User: The target is a YARHG domain-containing protein from Flavobacterium: MPGIYPEASTRLLTFADVRGLTKWDLKIMRNEIYARYGYVFKTSDMNRYFNNQSWYHAQYENVDGFLNTYEKKNIAFIKKQE
The starting binder is an antibody Fv: VH: DVQLQESGPSLVKPSQTLSLTCSVTGDSVSSGFWSWIRKFPGNRLEYMGYVFVEGFTNYNPSLKSRISITRDTSKNQYYLDLNSVTTEDTATYYCANLDKDYWGQGTLVTVSA VL: DIVLTQSPATLSVTPGNSVSLSCRASQSIYTDLHWYQQKSHESPRLLIKAASTLLSGIPSRFSGSGSGTDFTLSINSVETEDFGMYFCQQAHAYPRTFGGGTKLEIK

Computed backbone of the complex, before any changes:
């Protein structure tokens, strides 16, 4: 599973998983969930970051229907830490 | 008051490059997804591709080897180049921003010897 | 590419009557379907986004429904300005694709 934070797609995150991460790190962690499904990013910073990742391919304009239960909960959890 | 206006030739010979300009007023081409769409005789619409921030592009795979979409933010314009055209490329070409429902008026380009 | 099939190809209606237009996708596109109207010599105009969300300024006689693969545009009490072409467009997977259109014409 590609990216720095594959755990965000495979299990529920805890405070230990996010302790010491910067706001930027958290933004990447959250957006890697979308990027692994090929989400077409609409913001400049995420578009630039992920288009520089060899595993990322823009494919879908909406990936909400692909998200698993862990990913949905983790997105909300990460957003609160930002 | 956003206006998109296509400009370019109405007649292109086979094997040449079709080049169109979209001039945008009332909004900036520096952000958002700026697209080209064409409508063939018989009312079939085809999404051709877009240019996005920093010049990132995404093209319909059916056109990938022939298409280039670029922009000039200082002129607030973006462009279509379609190489090696055939009569099957005869269509009305629209520039558009689909997220904002901006469309140009369309320009008919005929590919004929 | 995701294929969208619109039916009927032509729909003849007397003003005041109601109609439904069908759009079917070759695979699930969830609710990522848009409806456009295109009148003669005009550019397309977005009516409905995301299957059911009516755009501002579009008359309330227009409505959209469906999810997955089967979608419907309904026009309650057709008015004379409603005649023209109607296209569905999927915005789920790149490249976006359009249906073949339904021509709405006066009976």
């Amino acid at each position: 599973m590609p990216g720095i934070y594959p755990e965000a797609s495979t299990r529920l995150l805890t405070f230990a998983d996010v302790r010491g991460l910067t706001k930027w790190d958290l933004k990447i962690m959250r957006n890697e969930i979308y990027a692994r499904y090929g989400y077409v990013f609409k913001t400049s910073d995420m578009n630039r970051y992920f288009n520089n990742q060899s595993w990322y391919h823009a494919q879908y304009e909406n990936v909400d229907g692909f998200l698993n239960t862990y990913e949905k909960k983790n997105i909300a959890f990460i957003k609160k830490q930002e | 008051d956003v206006q998109l206006q296509e400009s370019g030739p109405s007649l292109v010979k086979p094997s040449q490059t079709l080049s169109l300009t979209c001039s945008v007023t009332g909004d900036s081409v520096s952000s958002g997804f700026w697209s080209w769409i064409r409508k063939f005789p018989g009312n079939r619409l085809e999404y051709m591709g877009y240019v996005f921030v920093e010049g990132f592009t995404n093209y319909n795979p059916s056109l990938k080897s022939r298409i280039s979409i670029t922009r000039d933010t200082s002129k607030n314009q973006y462009y279509l180049d379609l190489n090696s055209v055939t009569t099957e490329d005869t269509a009305t070409y629209y520039c558009a921003n689909l997220d904002k429902d901006y469309w140009g008026q369309g320009t008919l380009v005929t590919v004929s010897a | 590419d995701i294929v969208l099939t619109q039916s009927p190809a032509t729909l003849s209606v007397t003003p005041g009557n109601s109609v439904s237009l069908s759009c079917r996708a070759s695979q699930s596109i969830y609710t990522d379907l848009h409806w456009y109207q295109q009148k003669s010599h005009e550019s397309p105009r977005l009516l409905i986004k995301a299957a059911s969300t009516l755009l501002s300024g579009i008359p309330s006689r227009f409505s959209g429904s469906g999810s997955g693969t089967d979608f419907t545009l309904s026009i309650n009490s057709v008015e004379t300005e409603d005649f023209g072409m109607y296209f569905c467009q999927q915005a789920h997977a790149y490249p976006r694709t359009f249906g073949g259109g339904t021509k709405l014409e006066i009976k």
Where do they meet?

Advisor: The heavy chain (HC) faces target V40, K42 and the helix carrying S44 to N51. The light chain (LC) covers the Q59 to N62 loop, G65 and F66. Numbering is sequential along each chain, and residues without HC or LC are the target's. Every structure and binding verdict here comes from computation, not experiment.

User: In the first trial, do HC F33K, HC F56L and LC D32Y damage the interface?

Advisor: Yes, predicted binding suffers badly, and no reliable pose emerges. Originally HC F33 lies against V40 and K42, HC F56 against R48 and N51, and LC D32 hydrogen-bonds to N62. A lysine beside K42 may be repelled, though no substitution is isolated.

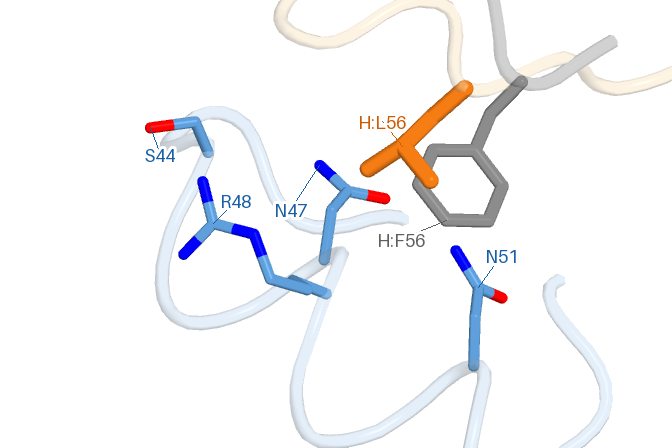
HC F56L near S44, N47, R48 and N51, with the old side chain gray, the new orange and target residues blue. Each close-up shows one of several predicted models, with close polar atoms joined by dashes; the text goes by what most predictions agree on, which may be fewer bonds.

User: Rate LC Y30M with LC H92L.

Advisor: Very harmful, most likely. The model cannot place this binder with confidence. Both rings bordering F66 are gone, which may weaken packing there.

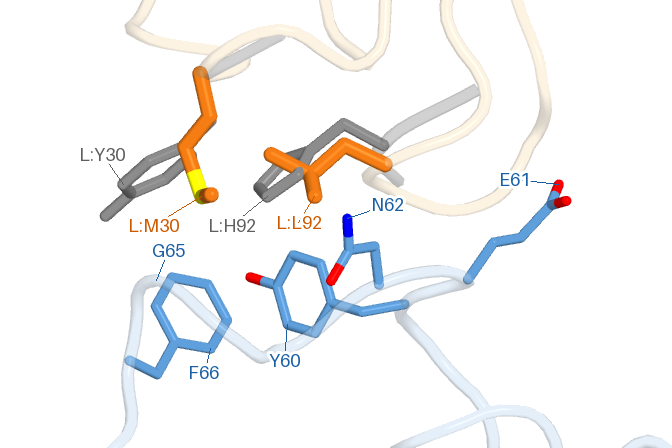
LC H92L and LC Y30M overlaid on the earlier pose, near Y60, N62, G65 and F66.

User: Would HC F56S, HC L98R and LC H92L outcompete the starting design?

Advisor: Yes, plausibly, and all three carry forward. HC S56 trades packing for a hydrogen bond to N47. HC R98 forms a salt bridge with E61 where leucine had no steady contact, although it sits near positive K42, which loses its bridge to HC D99. LC L92 keeps Y60 and exchanges F66 for N62, so leucine is tolerated here.

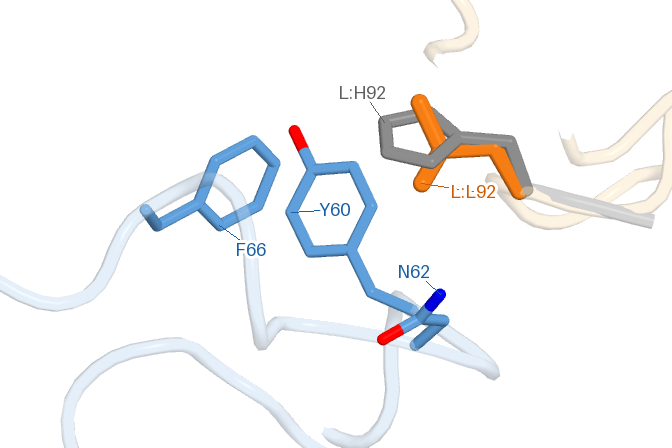
LC H92L beside Y60, N62 and F66.

User: Do HC V53S and LC A93M hurt the best design so far?

Advisor: No, they likely benefit binding, and both stay. The longer LC M93 reaches Q59 as well as Y60. HC S53 only grazes S44, where valine packed, while HC F52 gains T43. Either substitution could be responsible.

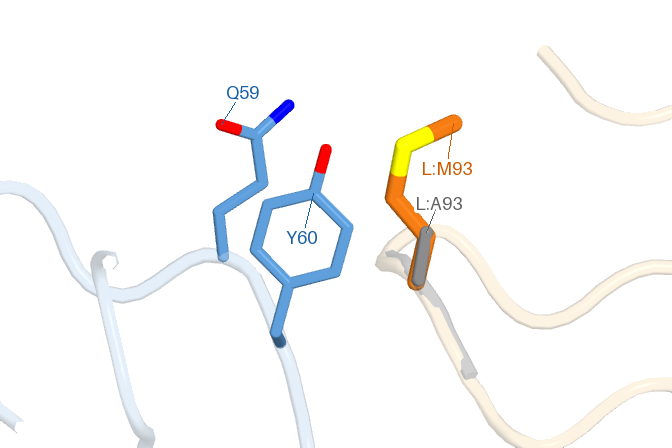
LC A93M beside Q59 and Y60.

User: How do LC I29V, LC Y30M and LC D32Y rate?

Advisor: Harmful, most likely. LC position 29 makes no steady contact either way, and LC M30 still covers G65 and F66. LC Y32 swaps the N62 hydrogen bond for one to the G65 backbone. Despite some new heavy-chain contacts, HC F52 loses K42 and T43, and HC N58 its bond to A58, which may explain the decline.

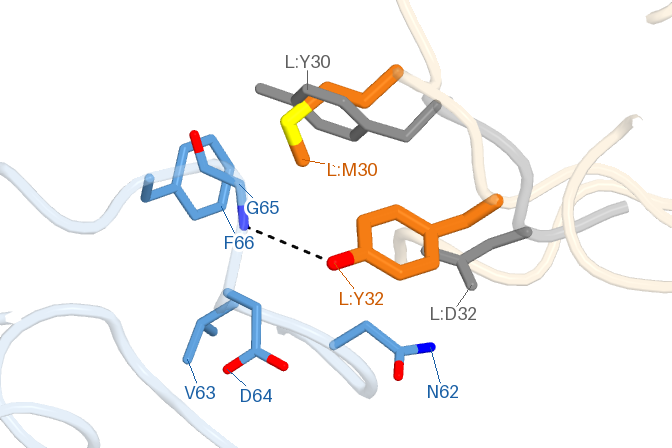
LC Y30M and LC D32Y near N62, G65 and F66.

User: Would HC S53G with LC L92F beat the best design so far?

Advisor: Yes, plausibly, so both are kept. LC F92 retains Y60, N62 and the backbone bond to E61, and takes over F66 from LC Y30. A ring seems well suited to this aromatic patch, though HC G53, which has no steady contact, may help by easing its loop's turn.

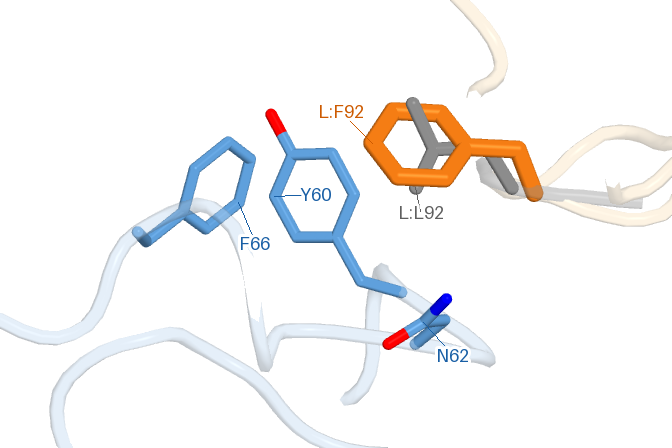
LC L92F among Y60, N62 and F66.

User: Is the interface damaged by HC E54S and LC R96Q?

Advisor: Yes, binding likely suffers greatly, with no dependable pose. HC E54 pairs with R48 and hydrogen-bonds to S44, while LC R96 pairs with E61. Neutral replacements cannot make either salt bridge.

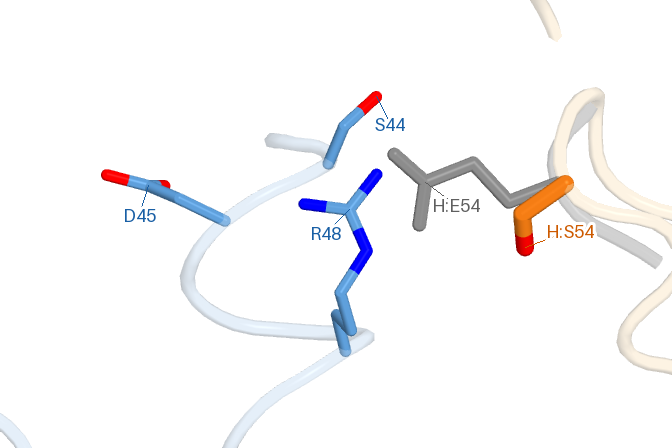
HC E54S overlaid on the earlier pose, near S44, D45 and R48.

User: Rate LC Y30L, LC M93E and LC Y94E.

Advisor: Strongly harmful, most likely. The binder shifts to another pose, with LC L30 moving from G65 to Y70 and K73. The glutamates merely brush N68 and G65, giving up the hold on Q59 to E61. Negative charge probably fits poorly near E61.

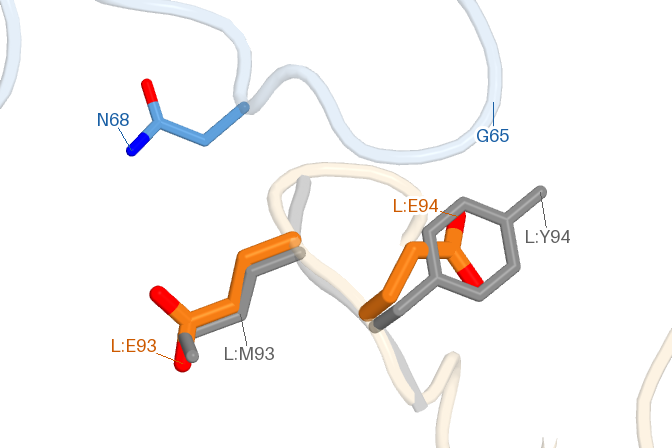
LC Y94E and LC M93E near G65 and N68, with the old binder overlaid on the new pose.

User: Would HC Y50L, LC A91K and LC M93Q outcompete the best design so far?

Advisor: No, they would plausibly lose by a wide margin, and the pose is unresolved. LC M93 packs against Q59 and Y60, whereas HC Y50 only skims V40, and LC A91 only skims E61. Lysine might suit E61 in charge yet be too bulky here.

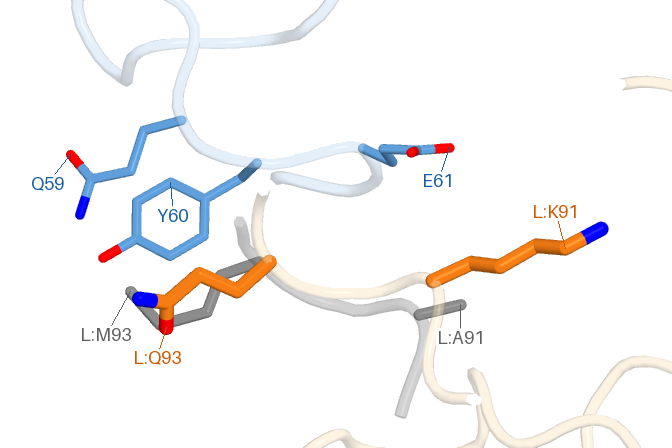
LC M93Q and LC A91K near Q59, Y60 and E61.

User: Do HC Y50F and LC Y30W harm the interface?

Advisor: Yes, predicted binding drops sharply. LC W30 meets G65 as tyrosine did, and HC F50 loses only a faint touch on V40, so these contacts explain little. The cost may be indirect, since hydrogen bonds from HC N58 to A58 and LC Y94 to E61 disappear.

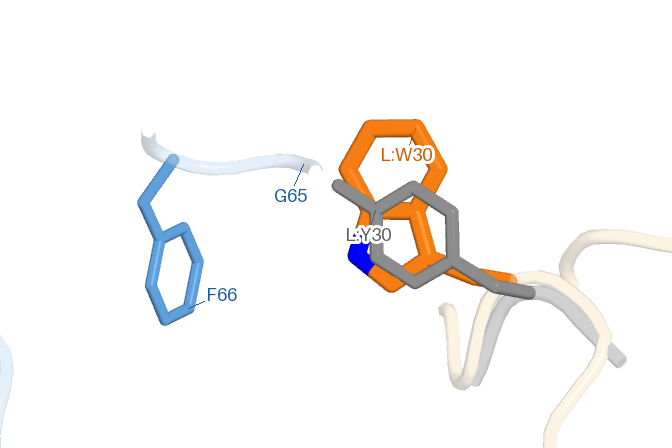
LC Y30W beside G65 and F66.

User: What is your rating of HC F33L, HC F52L and LC Y30H?

Advisor: Very harmful, most likely. HC L33 loses V40 and scarcely reaches K42, HC L52 loses S44, and LC H30 leaves G65. The HC N58 bond also goes. Smaller side chains seem to cover this surface less well.

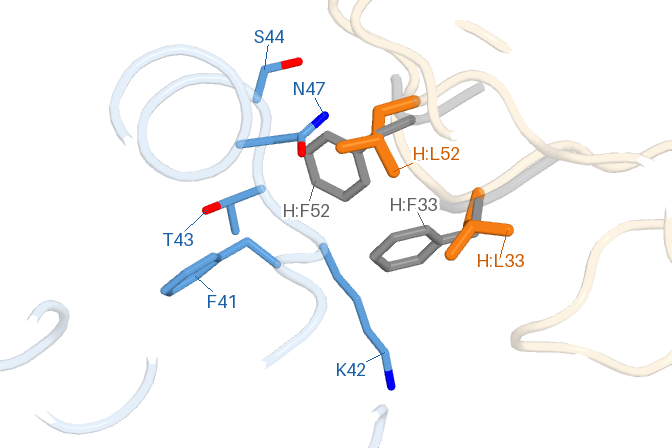
HC F52L and HC F33L along F41 to S44 and N47, with the old binder overlaid on the new pose.

User: Would HC F52E with LC R96L win against the best design so far?

Advisor: No, it would plausibly lose heavily, and no convincing pose forms. Glutamate could pair with K42 but hardly replaces a ring spanning K42, T43, S44 and N47. Leucine cannot supply the salt bridge to E61.

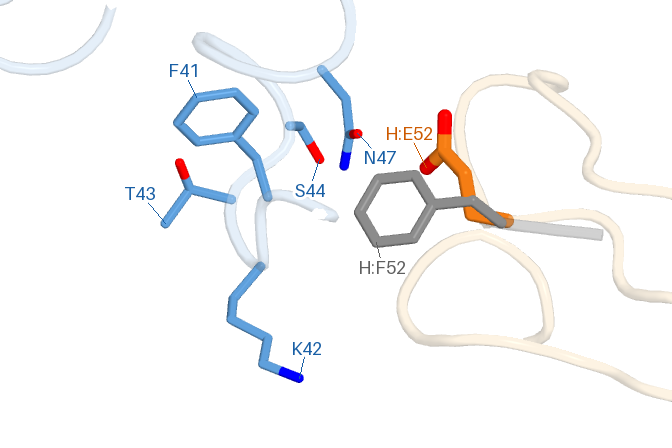
HC F52E near K42, T43, S44 and N47.

User: Do HC S56G and HC N58A damage binding?

Advisor: Yes, binding likely suffers severely, and placement becomes uncertain. HC S56 only brushes N47 and N51 in the best design so far, so losing the HC N58 hydrogen bond to the A58 backbone seems the likelier cause. Glycine could also loosen the loop.

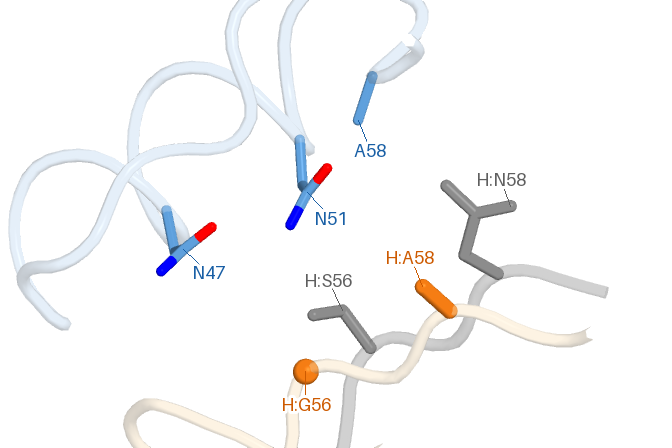
HC S56G and HC N58A near N47, N51 and A58.

User: Rate HC F33Y with LC Y94H.

Advisor: Markedly harmful, most likely. HC Y33 gains a hydrogen bond to the K42 backbone but loses V40, and HC F52 loses K42, T43 and S44. LC H94 keeps the backbone bond to Q59 while dropping V40 and E61. The new bond apparently cannot repay so much lost packing.

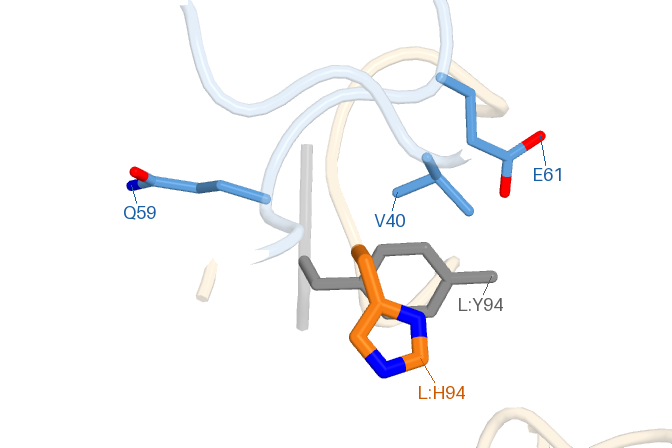
LC Y94H near V40, Q59 and E61.

User: Would HC R98L with LC D32N outcompete the best design so far?

Advisor: Plausibly not; they look evenly matched, so neither substitution is adopted. LC N32 preserves the hydrogen bond to N62. Leucine gives up the E61 salt bridge, and LC Y94 loses its bond to E61, but HC D99 regains its bridge to K42, perhaps compensating.

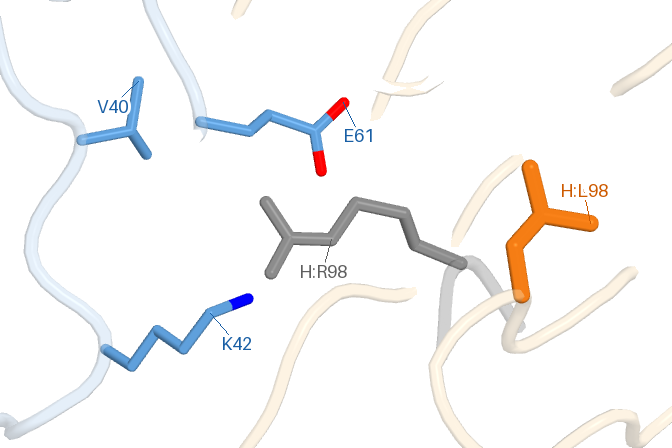
HC R98L near V40, K42 and E61.

User: Does the interface suffer with HC E54S and HC S56H?

Advisor: Yes, predicted binding falls steeply, with no trustworthy pose. Serine again removes the charge facing R48, this time with LC R96 intact. That points toward HC E54, although histidine could also disturb the fit near N47 and N51.

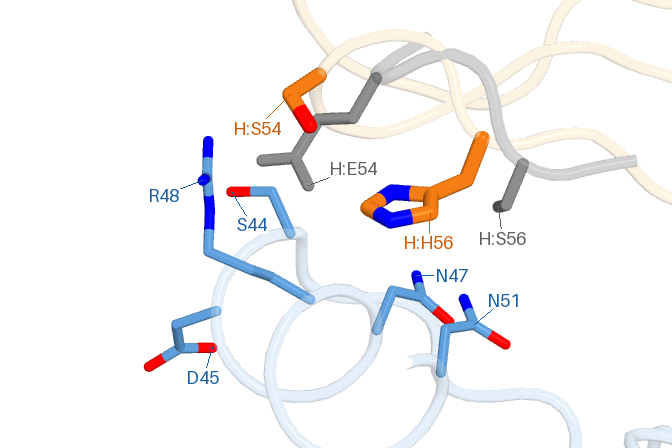
HC S56H and HC E54S near S44, N47, R48 and N51.

User: How would you rate HC E54H with HC N58I?

Advisor: Very harmful, most likely. HC H54 rests against S44 and R48 without the hydrogen bond or salt bridge. HC I58 touches V40 instead of bonding to A58, and LC Y94 loses its bond to E61. Packing seems a poor replacement for these polar links.

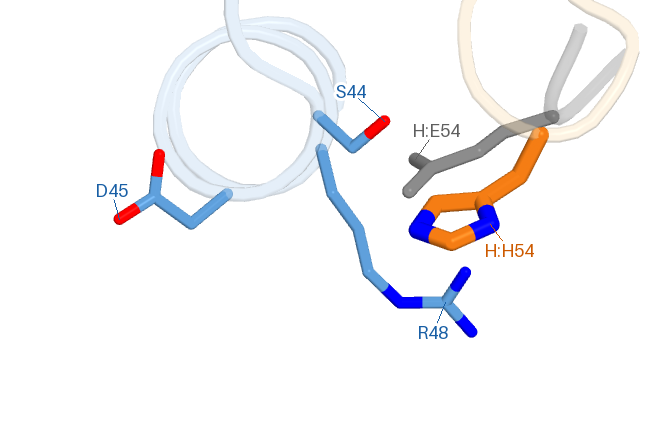
HC E54H beside S44, D45 and R48.

User: Which design is best overall?

Advisor: The one from trial 6, carrying HC V53G, HC F56S, HC L98R, LC H92F and LC A93M. It is predicted to bind far better than the start, with moderate confidence in its interface. Its sequence is: VH: DVQLQESGPSLVKPSQTLSLTCSVTGDSVSSGFWSWIRKFPGNRLEYMGYVFGEGSTNYNPSLKSRISITRDTSKNQYYLDLNSVTTEDTATYYCANRDKDYWGQGTLVTVSA VL: DIVLTQSPATLSVTPGNSVSLSCRASQSIYTDLHWYQQKSHESPRLLIKAASTLLSGIPSRFSGSGSGTDFTLSINSVETEDFGMYFCQQAFMYPRTFGGGTKLEIK

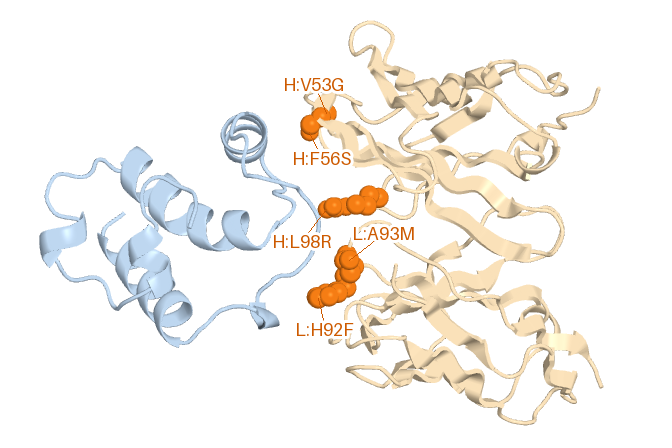
The final complex, with the target pale blue, the binder pale orange and side chains differing from the start as orange spheres.

User: What does this target want from a binder?

Advisor: The predictions favor broad packing framed by matched polar contacts, though combined substitutions leave individual credit uncertain. They favor phenylalanines at HC 33 and HC 52 over V40 to N47, LC F92 against Y60 and F66, LC M93 along Q59 and Y60, and tyrosines at LC 30 and LC 94.

The preferred polar partners are acidic HC E54 for R48, basic LC R96 for E61, HC N58 for the A58 backbone, and aspartate or asparagine at LC 32 for N62. Small residues suit HC 53 and serine suits HC 56, while HC R98 appears replaceable.

The predictions disfavor neutralizing HC E54 or LC R96, placing acids at LC 93 and LC 94, shrinking the heavy-chain rings at 33 and 52, and replacing HC N58 or HC Y50.